Interviewer: A phenylalanine sits on a helix of our target, rhodanese from Rhodococcus, in a site it shares with prolines, serines and charged side chains.

The target sequence is: MSSELISPSEAVAGEATLVDVRSAPSRIEFGTLAGAIVVDKGDVAIEFGADNRDRSERIVVFCGSVEGSGPVVEKLKELGYTNVSHVDGGFPALRDDGLPIQGV

The starting design, a 70-residue minibinder, is: SEEEEKLEKLLELLRIQIKGDKKIYETLKPKVIARFQQRLEDNKDAPLSTVEEMMIDDVYDMVDEYLKNN

Folding the sequences together gives this model.
Amino acid sequence: MSSELISPSEAVAGEATLVDVRSAPSRIEFGTLAGAIVVDKGDVAIEFGADNRDRSERIVVFCGSVEGSGPVVEKLKELGYTNVSHVDGGFPALRDDGLPIQGV
Amino acid sequence: SEEEEKLEKLLELLRIQIKGDKKIYETLKPKVIARFQQRLEDNKDAPLSTVEEMMIDDVYDMVDEYLKNN
Repeated sequence: MSSELISPSEAVAGEATLVDVRSAPSRIEFGTLAGAIVVDKGDVAIEFGADNRDRSERIVVFCGSVEGSGPVVEKLKELGYTNVSHVDGGFPALRDDGLPIQGV
Repeated sequence: SEEEEKLEKLLELLRIQIKGDKKIYETLKPKVIARFQQRLEDNKDAPLSTVEEMMIDDVYDMVDEYLKNN
């Protein structure tokens, strides 16, 4: 059983699709992680469900906390993704680790 | 207090998300307050702004869950 909960430094070690699933007001007020794509939680199947999308793609999800990102991790696993994780402490931990933040 | 100010902003966010619906507000307000208190307890070493930040997404999730189930 591989750990799906990772640290901020692990999240940005190596290549990954970084997925911000926070609400719009959260992104507007606090910015997002540089390089992240924004996916509303209701759109996960649309963004990741295409048959031709590589299910071995490394995906790292973050929300304001793990309570928000956990359901998205589970949805991605249901879609067949084999390398999915989310960030311990969520976006605040990413920012507190000093990772680059961009405005939206 | 600063905590009261942050909670008031979160409750205003709730009101905006539910378009002022009084029944939804009466249902969700105590849940927002309880979650805020729990996050303050769980994150004593973090700045208050970190708790507020977590709570913004909590408010959105609570509204979405309510609307999905009602």

How do they meet?

Designer: Every complex here is modeled and every outcome predicted, not measured. The binder mainly uses its third helix. Its Glu53 and Ile56 rest against that phenylalanine, Phe30, and its Asp57 hydrogen-bonds to target Ser23, Ser26 and Gly64. Binder Arg39, Glu53 and Asp61 form salt bridges with target Glu67, Arg95 and Lys41, respectively.

Interviewer: Call the best design at each point the parent. Is binding worse or better with Ala46Lys?

Designer: Better, by prediction, so this variant becomes the parent. Position 46 lies in a binder loop, where neither alanine nor lysine holds a steady contact with the target. The contacts don't explain the gain.

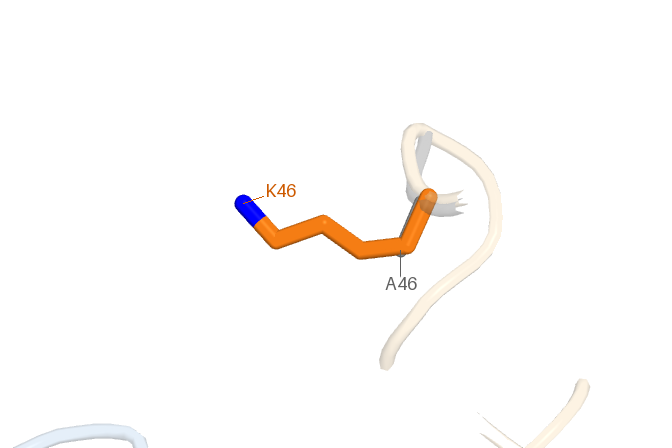
Ala46Lys, with the old side chain gray and the new one orange; target residues, blue in close-ups, are too distant to appear here. Only one of the repeated predictions is pictured each time, with dashes for its possible hydrogen bonds; only those that persist from model to model count as bonds in the text.

Interviewer: True or false: Glu53Arg would impair recognition of the target?

Designer: True, predicted recognition is far worse, and the parent stays. On the third helix, Glu53 lies against target Phe30 and Pro92 and pairs with Arg95. With arginine, no reliable binding arrangement emerges. A longer, positive side chain probably fits poorly and repels Arg95.

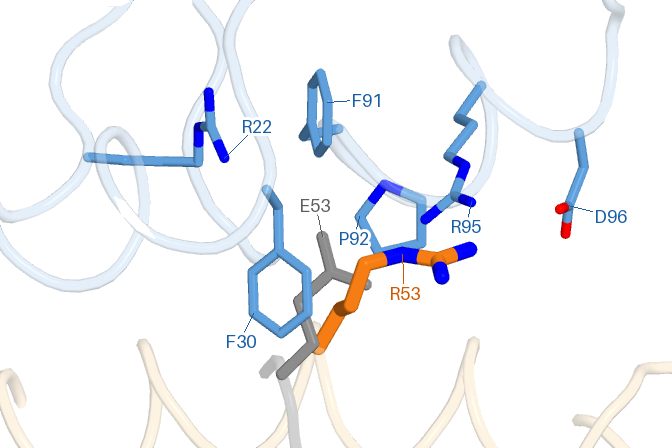
Glu53Arg among target Arg22, Phe30, Phe91, Pro92, Arg95 and Asp96.

Interviewer: Is Ser49Val tolerated without loss of affinity?

Designer: Yes, and predicted affinity even improves, so the mutation is kept. Serine at this third-helix position has no lasting partner, whereas valine reaches target Phe30, although binder Ile56 loses its contact with the ring. A small hydrophobic group plausibly suits that aromatic surface better than a hydroxyl.

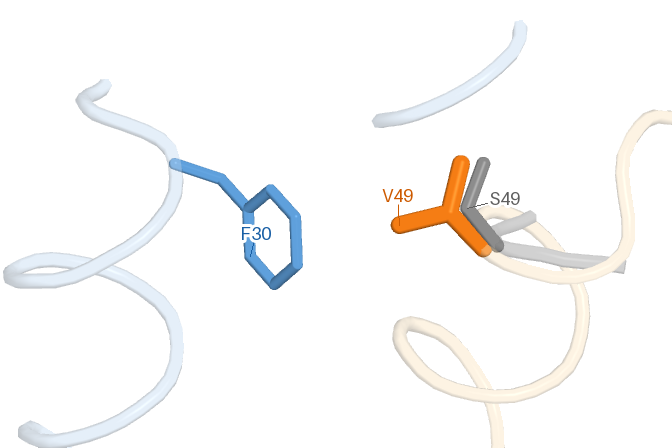
Ser49Val beside target Phe30.

Interviewer: Which way, if any, does binding move with Met54Gln?

Designer: Upward in the predictions, making a new parent. Methionine, also on the third helix, only grazes target Gly64, and glutamine grazes Gly64, Ser65 and Pro92. Nearby, binder Glu52 and Ile56 gain contact with target Phe30, and binder Glu53 with target Phe91. The benefit may come indirectly, from how the helix settles.

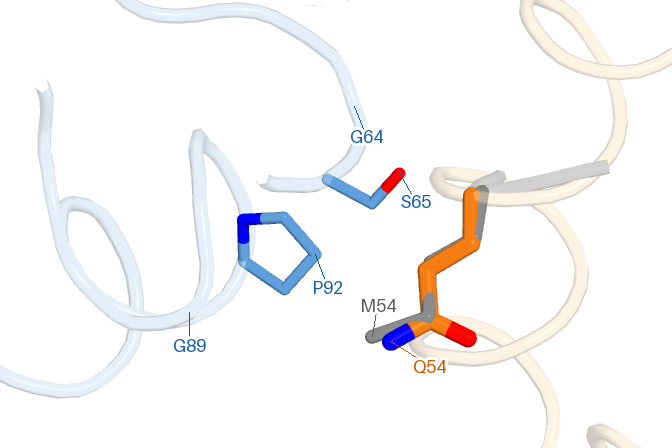
Met54Gln with target Gly64, Ser65, Gly89 and Pro92.

Interviewer: How does Glu53Asp compare with the parent?

Designer: It is expected to underperform by a wide margin, so glutamate stays. Aspartate keeps the salt bridge to target Arg95 and still touches Phe30 and Pro92. Being one carbon shorter, it apparently cannot reach target Phe91, and binder Ile56 comes off Phe30 too. This suggests that charge alone is insufficient here and reach matters.

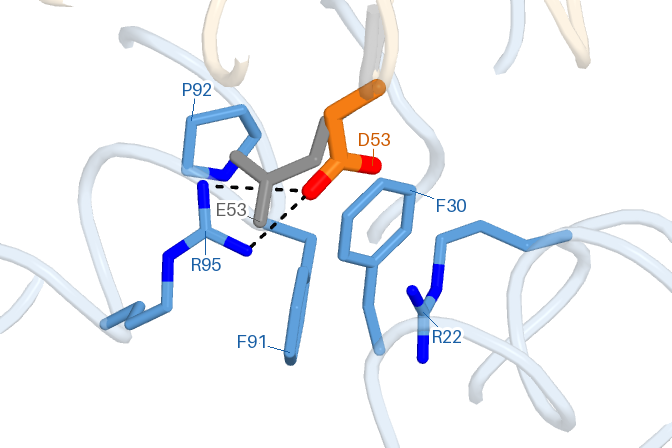
Glu53Asp with target Arg22, Phe30, Phe91, Pro92 and Arg95.

Interviewer: Would the Lys46Gly variant outcompete the parent?

Designer: No, it is predicted to lose heavily, and lysine remains. In the current parent, that loop lysine brushes target Asp96. Glycine has no stable contact, and binder Glu52 leaves target Phe30. Lost charge attraction or a floppier loop could contribute, but such small contact changes hardly explain so large a drop.

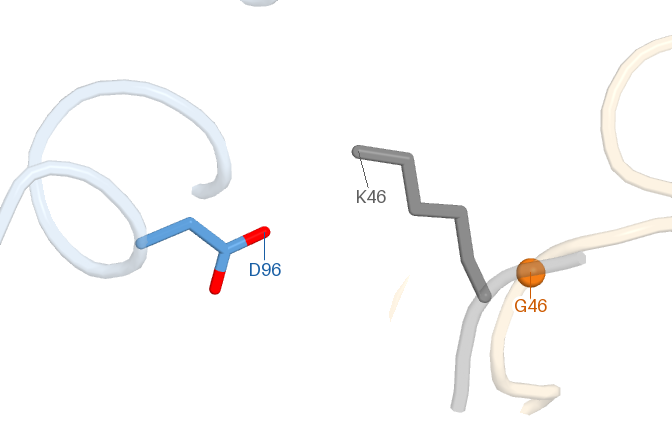
Lys46Gly near target Asp96.

Interviewer: Is binding to the target worse or better with Gln54Gly?

Designer: Far worse, as modeled, so glutamine is retained. It only skims target Gly64, Ser65 and Pro92, yet the glycine variant cannot be placed on the target with confidence. Methionine and glutamine both favor helices, whereas glycine may destabilize the helix that carries most of the interface.

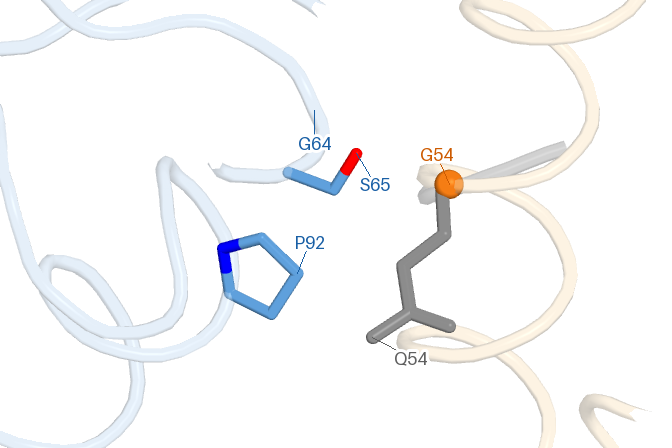
Gln54Gly, with the variant laid onto the parent's pose, near target Gly64, Ser65 and Pro92.

Interviewer: Asp61Ser would impair recognition: true or false?

Designer: True, and severely in the predictions, so the parent stands. Asp61, farther along the third helix, forms a salt bridge with target Lys41. Serine is short and neutral, and the variant finds no dependable pose. That charge pair likely helps anchor this end of the helix.

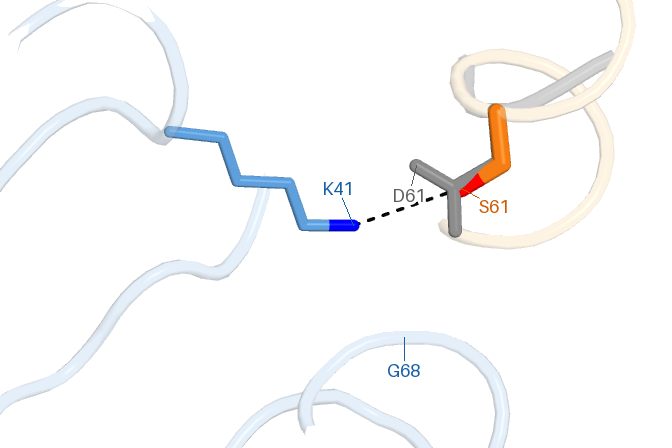
Asp61Ser with target Lys41 and Gly68.

Interviewer: Can the binder take Asp57His without losing affinity?

Designer: No, predicted affinity falls sharply, and aspartate stays. From the middle of the third helix, Asp57 nestles against target Arg22 and Cys63 and hydrogen-bonds to Ser26 and to the side chain and backbone of Ser23. Histidine instead bonds to target Arg22 and leans on Phe30, Gly64 and Pro92.

The binder shifts, gaining contacts through its Tyr60 and Asp64 but losing the packing of its Val49 and Thr50, along with a salt bridge from its Lys9 to target Glu29. A bulky ring probably cannot replace a compact carboxylate among these hydrogen-bond donors.

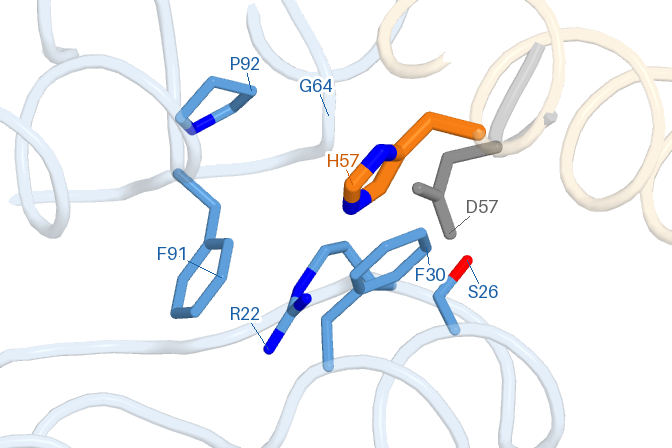
Asp57His, with the old binder laid onto the new pose, among target Arg22, Ser26, Phe30, Gly64 and Pro92.

Interviewer: What is the direction of any change with Tyr60Gln?

Designer: There is none to speak of in predicted binding, so tyrosine stays in the parent. On the third helix, it covers target Ser23 and Pro25. Glutamine touches only Ser23, while binder Ile56 picks up Pro25. The aromatic ring seems dispensable.

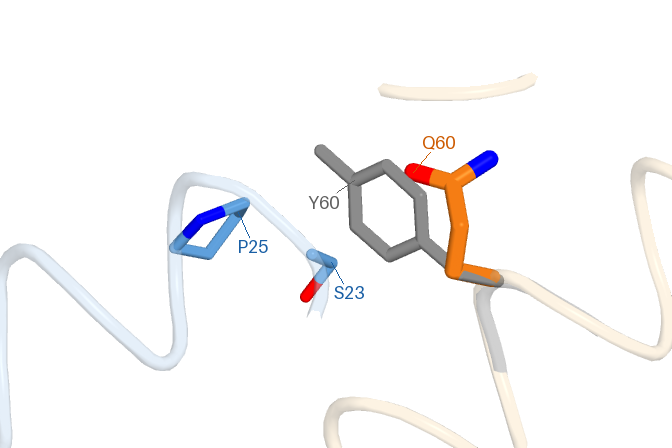
Tyr60Gln beside target Ser23 and Pro25.

Interviewer: How does Ile56Thr measure up against the parent?

Designer: It is predicted to outperform it and is carried forward. In the parent's third helix, isoleucine contacts target Ser26 and Phe30, while threonine contacts Pro25 and Ser26. Binder Glu53 now also presses against target Arg95, and binder Asp57 gains packing and a backbone hydrogen bond at target Gly64. A smaller, more polar residue may let the helix sit more snugly.

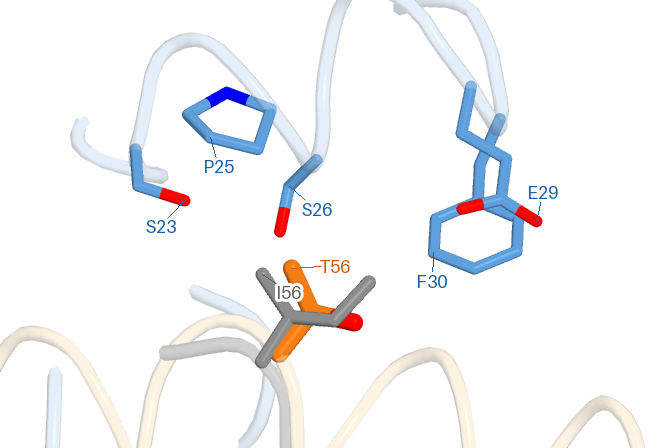
Ile56Thr with target Ser23, Pro25, Ser26, Glu29 and Phe30.

Interviewer: Would Glu53Met beat this parent to the target?

Designer: Plausibly not; they look evenly matched in the predictions, and glutamate is kept. Methionine gives up the salt bridge but lies against the same target residues, Phe30, Phe91, Pro92 and Arg95, while binder Val49 loses Phe30. Hydrophobic packing may compensate for the missing charge, which fits the idea that reach matters here.

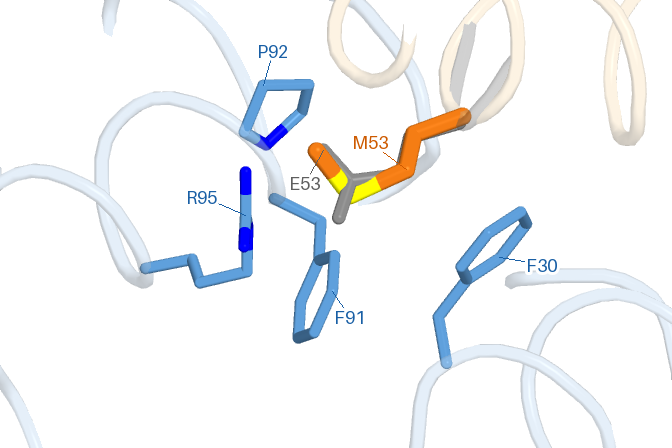
Glu53Met among target Phe30, Phe91, Pro92 and Arg95.

Interviewer: With Thr56 in the binder, is binding worse or better with Asp57His?

Designer: Much worse, by prediction, so the parent is unchanged. Aspartate's hydrogen bonds to target Ser23, Ser26 and Gly64 give way to histidine's bond with Arg22. The pose shifts again, and binder Lys9, Val49 and Thr50 lose their partners. New contacts from binder Thr56 and Tyr60 apparently cannot make up for this.

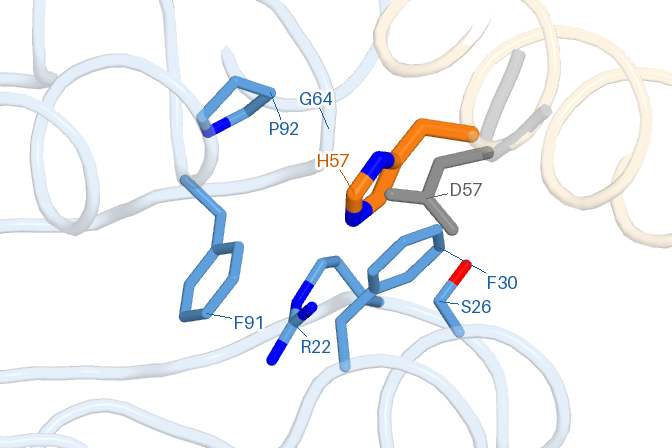
Asp57His, with the old binder overlaid on the new pose, near target Arg22, Ser26, Phe30, Gly64 and Pro92.

Interviewer: True or false: Tyr60Val would impair recognition?

Designer: False; predicted recognition improves, and this variant becomes the parent. Valine keeps tyrosine's contact with target Ser23 but not Pro25. Binder Thr56 gains target Phe30, while binder Asp57 loses its bond to target Ser26 and its packing against Gly64. Glutamine also touches just Ser23, without a gain, so valine's compact, nonpolar shape may be what helps. The contacts don't settle it.

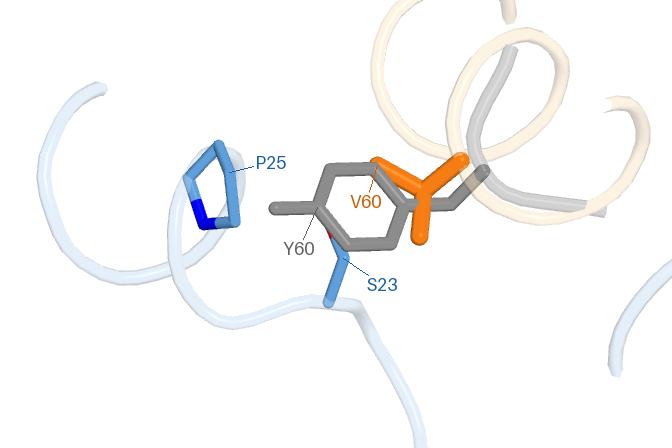
Tyr60Val beside target Ser23 and Pro25.

Interviewer: Is the binder mutation Asp64Asn tolerated?

Designer: Yes, with predicted affinity about unchanged, and it isn't adopted. Neither side chain engages the target steadily from this third-helix position, so the charge probably matters little.

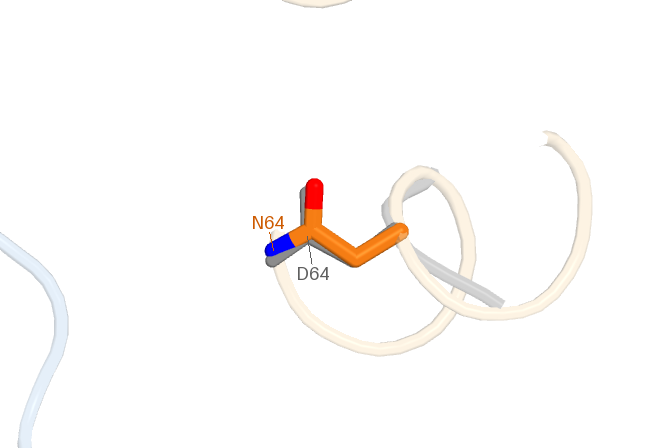
Asp64Asn, with no target residue close enough to draw.

Interviewer: On this parent, which way does Glu53Met move binding, if at all?

Designer: Neither way appreciably, as computed, so glutamate remains. Methionine again preserves the packing against target Phe30, Phe91, Pro92 and Arg95 without the salt bridge. Binder Val49 slips off Phe30, while binder Asp57 recovers its bond to target Ser26 and its packing against Gly64. These exchanges seem to balance.

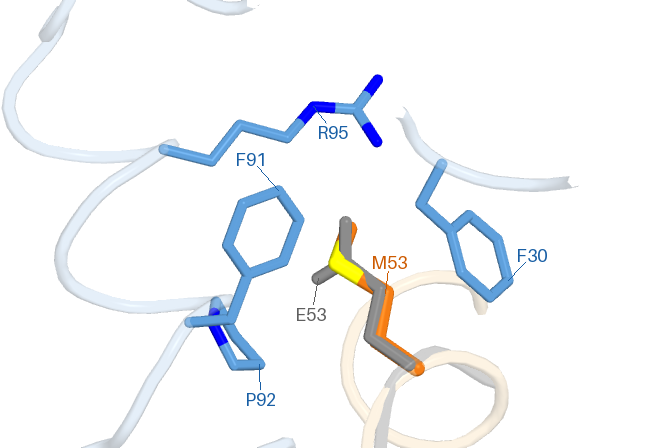
Glu53Met with target Phe30, Phe91, Pro92 and Arg95.

Interviewer: Which design ranks highest overall?

Designer: The one combining Ala46Lys, Ser49Val, Met54Gln, Ile56Thr and Tyr60Val. It is predicted to bind far better than the start, with a confidently modeled interface.

Its sequence is: SEEEEKLEKLLELLRIQIKGDKKIYETLKPKVIARFQQRLEDNKDKPLVTVEEQMTDDVVDMVDEYLKNN

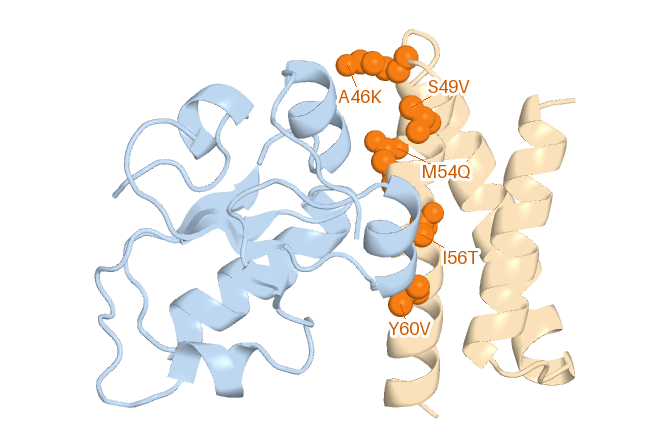
The whole final complex, with the target pale blue, the binder pale orange and side chains that differ from the start as orange spheres.

Interviewer: What does this target want from a binder?

Designer: The predictions favor a helix anchored at binder positions 53, 57 and 61. Position 53 needs enough reach to lie across target Phe30, Phe91 and Pro92, which glutamate and methionine both provide. Position 57 favors aspartate, hydrogen-bonded to the target loops at Ser23 and Gly64, and position 61 a negative charge facing target Lys41.

Around those anchors, they favor compact side chains on the binder, valine at 49 and 60 and threonine at 56, along with glutamine at 54 and lysine at 46, whose roles are less clear. Binder Lys9 and Arg39 pair with target Glu29 and Glu67, and binder Leu13 and Thr50 cover target Pro25 and Pro92, though no variant tests those positions.

The predictions argue against arginine or the shorter aspartate at 53, histidine at 57 and serine at 61. They also disfavor glycine at 46 or 54, even though those positions hardly meet the target.